User: The target is bacterial 2-C-methyl-D-erythritol 4-phosphate cytidylyltransferase, an enzyme of isoprenoid precursor synthesis. Where does this 84-residue minibinder sit on it?

Target: MTTVAIIPAAGSGKRMQGGLSKQYLPVDGKMILLHTLSVFELSPDIDEIVLVAPEEDIPMIRQMIVEHRGMSKVRHVMAGGKQRQDSVRNGLAAVENQADIVLIHDAVRPFISENLIRLTVQEAEKHGAVAVGMPVKDTIKRVDPGGWIVETLNRQVLWMTQTPQAFKRSVIQEAYRRADEDQFYGTDDASLVERMGFRVKMIAASYANIKITTPEDLLMAEFLIKKHKVHNR

Starting binder: MAKLNFFLTKEDLKFFKKTFKRYKELFKYGDLTSKDVEEFLVLLLRKLFKQQGKSEEDFEKFFKKHKKEVLKFFRKLIKKLFRE

In silico complex, binder last:
Amino acid sequence: MTTVAIIPAAGSGKRMQGGLSKQYLPVDGKMILLHTLSVFELSPDIDEIVLVAPEEDIPMIRQMIVEHRGMSKVRHVMAGGKQRQDSVRNGLAAVENQADIVLIHDAVRPFISENLIRLTVQEAEKHGAVAVGMPVKDTIKRVDPGGWIVETLNRQVLWMTQTPQAFKRSVIQEAYRRADEDQFYGTDDASLVERMGFRVKMIAASYANIKITTPEDLLMAEFLIKKHKVHNR
Amino acid sequence: MAKLNFFLTKEDLKFFKKTFKRYKELFKYGDLTSKDVEEFLVLLLRKLFKQQGKSEEDFEKFFKKHKKEVLKFFRKLIKKLFRE
């Protein structure tokens, strides 16, 4: 069983303070991207990593990988595209035909656990397509353009989606091929698989698996890392 | 209520509450103790002081002077969250 992780880190995301893109901002003295890559490098359930980055950043990223004792599983560093979906498509082009499972994970979710990676890979092998997330706890309303409440949704069947998302290689390759033909852009990788009528299994993740997108998320990330250090020592 | 908050601008209090709400599920379900959440809220308040152009020394003076009141407020927020 060969599992390849694709880490899209080439988003057209806005640069934050200091002119750096989010994935390069430090948390506990180490770039967010490197925190995330470290989890995947150390995972026994991941065989190869395909990193997708802005083309202009690739030389810097290669140097950082060397300085961090050669993350040996990072086999490819691919140039990104205009949108996240284009970047993942470019990453998929680097996936060899012998890969069984493709797992896709946001570069700015550094708190992914090894247990969740393992479960996600296992469930993808079993079901062909898996996404992770957490149940919605708030009441969710559908609202029309005029601001009127149309409907209260049944939150018992609603989930907030996260990454990783994992698929049999042939399933995700076909989903991306069809999306490209149709010029369709989904909100996540699972949505492209759903368009084909292929069932995607949802499994529980963690509320700690946050996506770092705001300055407040940086503060939370610093706090969470310090708590893990104290508990581990 | 207003007496506990007169040290914060209206905008600061709104931002604080918005940020608390943003992480409510993490606080409640994310393997953090009430003490952990309290510590984070102190860090958030320190960040707000820095954003106002106030020094670390200004924050320490404020926090030392008002520690009981600030922590009582945070503990009420945390307690309310865990009931919901």

Reply: The binder's second and third helices lie against a target helix bearing acidic E216 and D217, hydrophobic L219, M220 and F223, and basic K227. Nearby target loops contribute K137, D138, Y207 and A208. All structures and outcomes here are computed, not measured by experiment.

User: Is the F27→V variant a stronger binder?

Reply: No, it is predicted to be far weaker. F27, in the binder's second helix, rests on target M220. Valine makes no lasting contact, probably because it is too short.

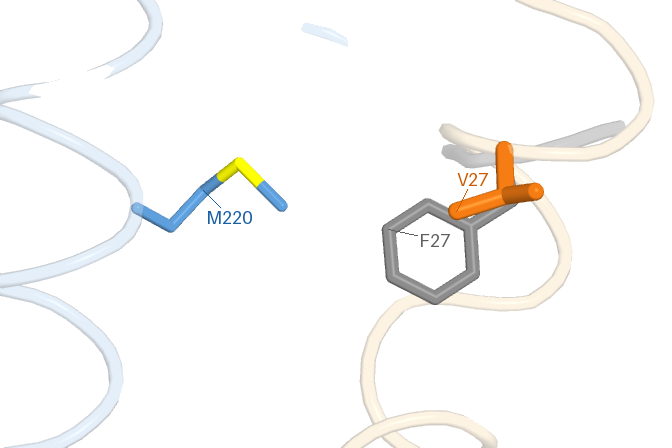
F27→V beside target M220, with the old side chain gray, the new one orange and target residues blue. Each close-up shows one of several predicted models, with close polar atoms joined by dashes; only those that persist from model to model count as bonds in the text.

User: True or false: F40→L + L43→A binds less tightly than the running best.

Reply: True, far less tightly in the prediction. In the third helix, F40 spans target L219, M220 and F223, while L43 meets F223. The variant has no reliable placement. Lost hydrophobic bulk is a likely cause, though the substitutions' effects cannot be separated.

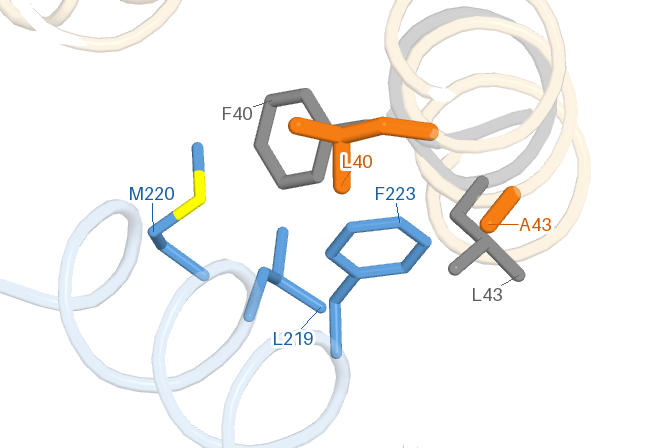
F40→L + L43→A with target L219, M220 and F223.

User: How does Y23→F + L26→A compare with the running best in affinity?

Reply: It is predicted to fall far short. Binder Y23 hydrogen-bonds to target D217 and the backbone of E216 and D217, while L26 touches A208 and M220. Removing the hydroxyl, shortening the leucine, or both may explain why no dependable pose emerges.

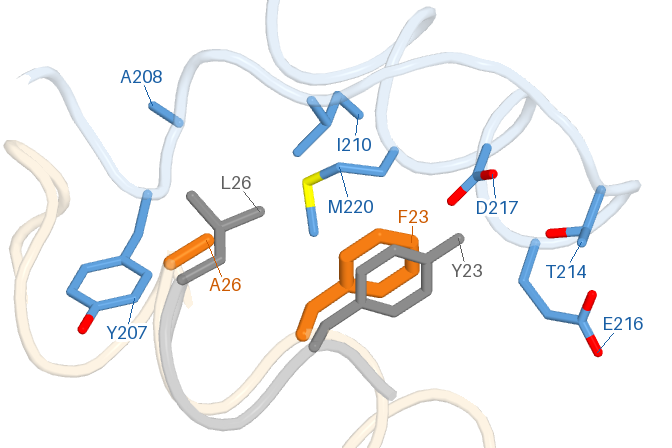
Y23→F + L26→A near target A208, E216, D217 and M220.

User: Quick check on F20→L + L26→I: gain, loss, or wash?

Reply: A predicted wash, so the starting design stays. Neither residue at binder position 20 steadily touches the target. Isoleucine at 26 keeps target M220 and trades A208 for Y207, suggesting that a similarly sized hydrophobic residue fits.

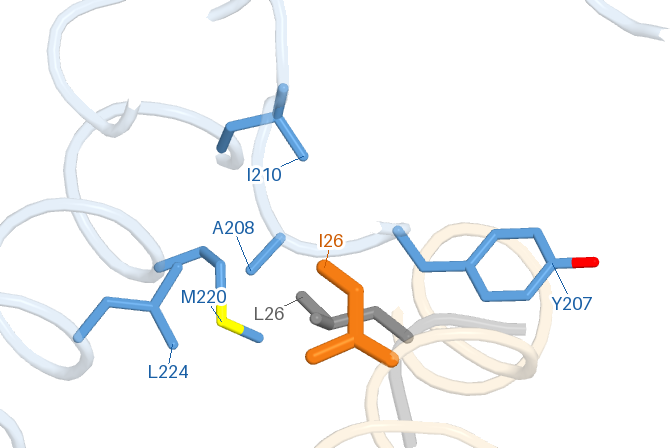
L26→I near target Y207, A208 and M220.

User: Does F15→Y + L44→F make a stronger binder?

Reply: No, its modelled binding is much weaker. Binder F15 lies against target E216, and L44 against L219. The substitutions add a hydroxyl and a bulky ring, but the variant's placement is too uncertain to show which is responsible.

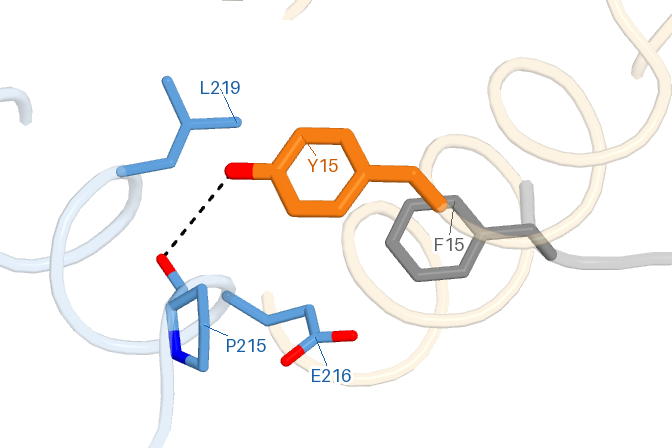
F15→Y with target P215, E216 and L219.

User: True or false: Y23→E loosens binding.

Reply: True, the predicted loss is large. Tyrosine combines its hydrogen bonds with packing against target E216, D217 and M220. Glutamate yields no trustworthy pose, plausibly because it removes the ring and brings negative charge to an acidic patch.

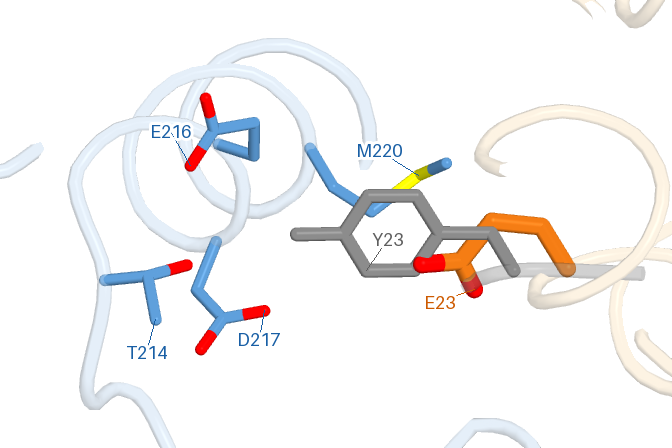
Y23→E near target E216, D217 and M220.

User: How does F40→V measure up against the running best?

Reply: Its computed affinity is far lower. Phenylalanine covers target L219, M220 and F223, whereas valine reaches only F223. The binder also shifts, and its E39 loses a salt bridge to target K227, suggesting that the ring helps seat the helix.

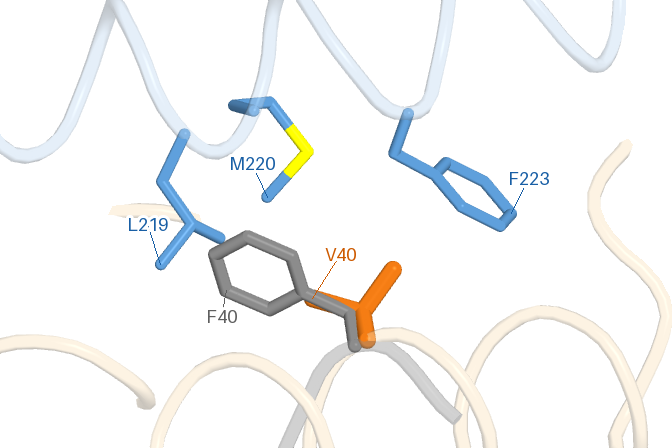
F40→V facing target L219, M220 and F223.

User: T19→H: gain, loss, or wash?

Reply: A large predicted loss. Both second-helix residues touch target E216, but binder Y23 stops packing there, while K47 gains a hydrogen bond to the backbone of target P215. The larger histidine may disturb the fit around E216.

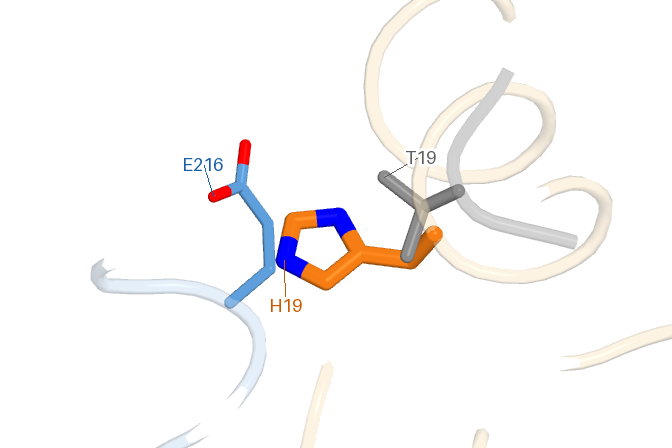
T19→H beside target E216.

User: Is the E39→R variant a stronger binder?

Reply: No, it is expected to bind about as well, and is not kept. Arginine gives up the salt bridge to target K227 and only grazes F223, while binder L32 gains contact with K227. That bridge seems dispensable.

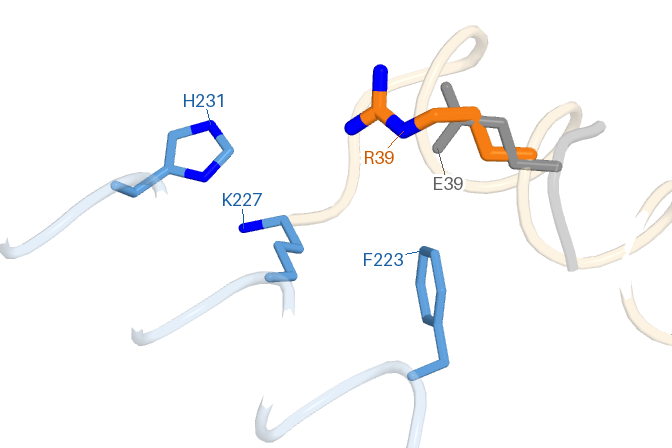
E39→R with target F223, K227 and H231.

User: True or false: E39→D binds less tightly than the running best.

Reply: False; it is predicted to bind more tightly and becomes the running best. The shorter acid stays against target F223 but loses the K227 bridge, and binder L32 picks up K227. Arginine brings that L32 contact too, so the contacts do not fully explain the gain.

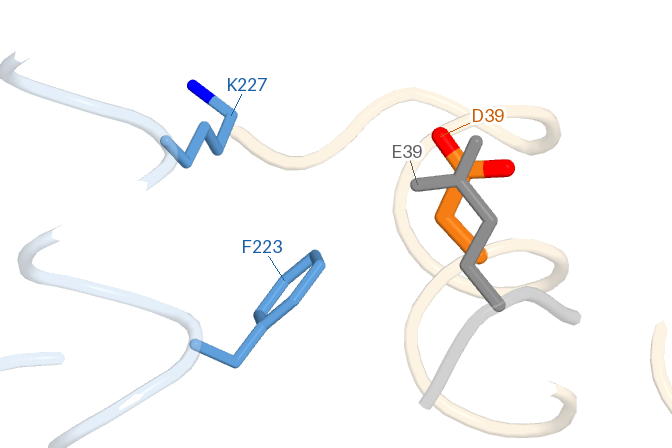
E39→D with target F223 and K227.

User: With D39 carried forward, how does L44→M compare?

Reply: It falls short in predicted affinity. Both side chains meet target L219 from the third helix, so the contacts offer no explanation. Flexible methionine may simply cost more to hold in place.

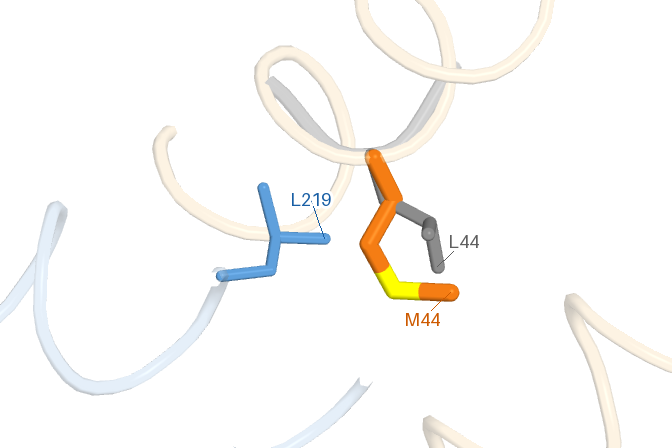
L44→M beside target L219.

User: Gain, loss, or wash for F27→Y + K47→D?

Reply: A heavy computed loss. Binder F27 and K47 lean on target M220 and L219, respectively, and the variant finds no convincing pose. Either a hydroxyl or a short acid could be unwelcome against these hydrophobic residues.

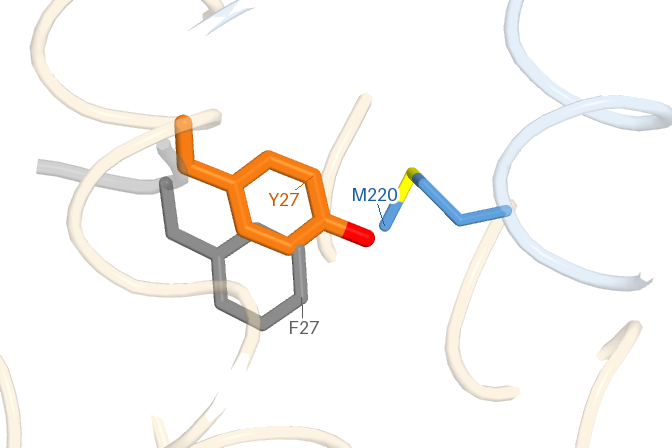
F27→Y near target M220, with the variant laid onto the earlier design's pose.

User: Does L32→I strengthen binding?

Reply: No, predicted binding is weaker. This binder loop position touches target K227 with either residue. Branching closer to the backbone may suit the loop less well, but the contacts leave the cause open.

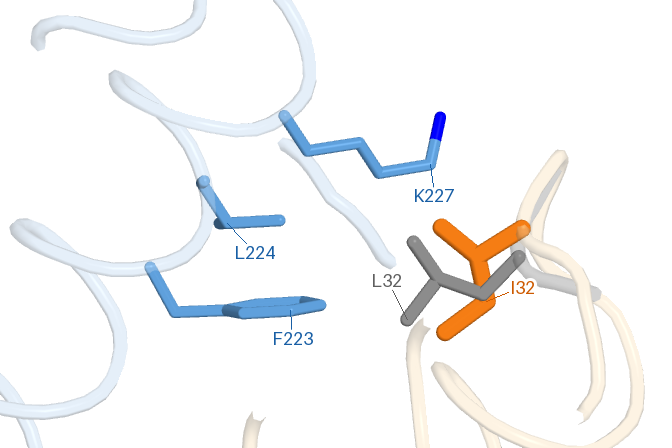
L32→I near target F223, L224 and K227.

User: True or false: F40→L + L44→V weakens binding.

Reply: True, by a wide predicted margin. L40 keeps target M220 and F223 but loses L219, which V44 still touches. Binder Y23 loses its backbone hydrogen bonds and E216 packing. New contacts, including binder F15 with target L219, apparently cannot compensate for the smaller side chains.

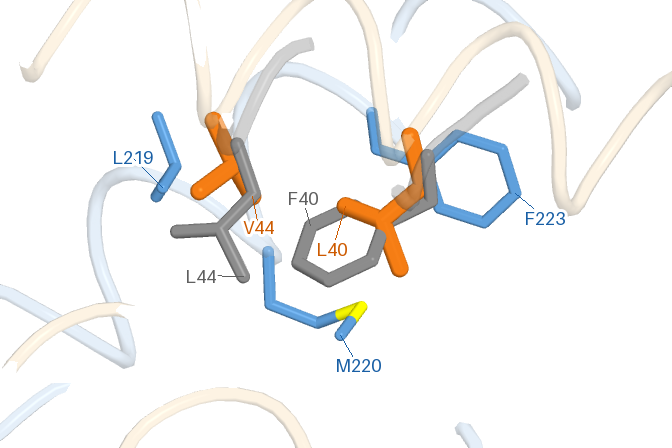
F40→L + L44→V with target L219, M220 and F223.

User: Where does F40→Q stand relative to the running best?

Reply: Far below it in expected affinity. Glutamine puts a polar amide where the ring covers target L219, M220 and F223, and no reliable arrangement results. As with valine, the likely problem is losing a broad hydrophobic surface.

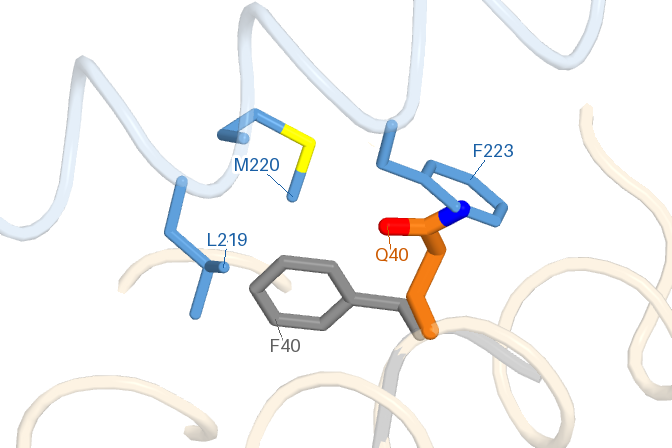
F40→Q near target L219, M220 and F223, with the variant laid onto the earlier design's pose.

User: Quick check on Y23→H + E25→N: gain, loss, or wash?

Reply: A predicted gain, making this the running best. H23 retains hydrogen bonds to target D217 and the E216 backbone, and still touches M220. N25 keeps target K137 and Y207 while removing a negative charge near D138. Binder F15, K18 and R22 gain contacts with target P215, E216 and T214, respectively. Reduced repulsion may help, but neither substitution can be credited alone.

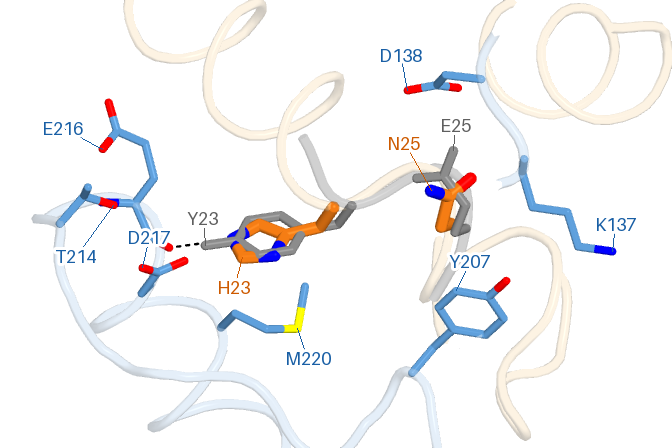
Y23→H + E25→N among target K137, D138, Y207, E216, D217 and M220.

User: On that background, is F27→W a stronger binder?

Reply: No, it is modelled as weaker. Tryptophan keeps target M220 and reaches F223. Binder H23 and L43 gain target I210 and E222, respectively, but K47 loses L219. The larger ring may disturb neighbouring packing despite the added contacts.

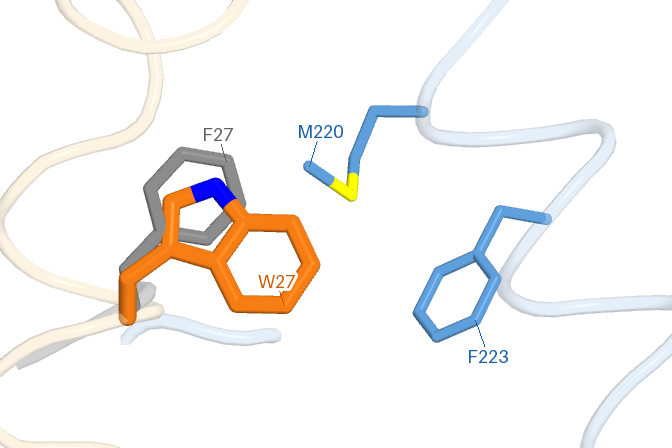
F27→W with target M220 and F223.

User: Which design is best overall?

Reply: The one carrying Y23→H + E25→N + E39→D, predicted to bind better than the start, with a confidently modelled interface.

Final binder: MAKLNFFLTKEDLKFFKKTFKRHKNLFKYGDLTSKDVEDFLVLLLRKLFKQQGKSEEDFEKFFKKHKKEVLKFFRKLIKKLFRE

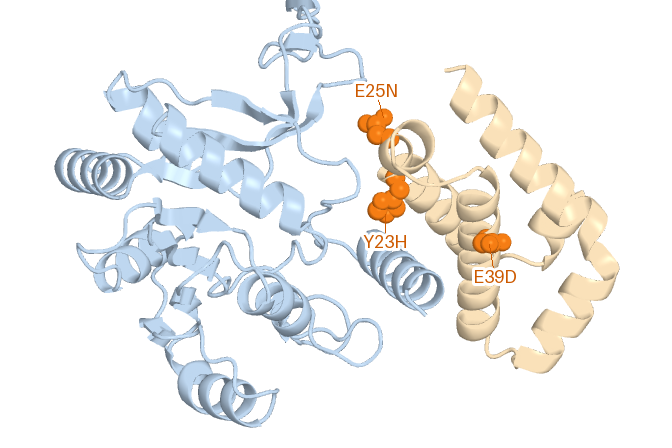
The final complex, with the target pale blue, the binder pale orange and side chains differing from the start as orange spheres.

User: What does this target want from a binder?

Reply: The predictions favor hydrophobic cover over target L219, M220 and F223, with phenylalanine at binder positions 27 and 40 and leucine at 44. Leucine is also preferred at 32, against target K227. Position 26 appears to accept leucine or isoleucine, while L43 and K47 add packing whose individual value is unresolved.

Around target E216 and D217, they favor threonine at binder position 19 and a hydrogen-bonding ring at 23, best as histidine paired with neutral asparagine at 25. Aspartate is preferred at 39, beside target F223. Binder K18, R22, K24 and D36 supply modelled salt bridges to target E216, D217, D138 and K227, respectively.

The predictions argue against a smaller or polar residue at 40, valine or tryptophan at 27, glutamate at 23 and histidine at 19. Even conservative swaps, isoleucine at 32 or methionine at 44, lower the expected affinity.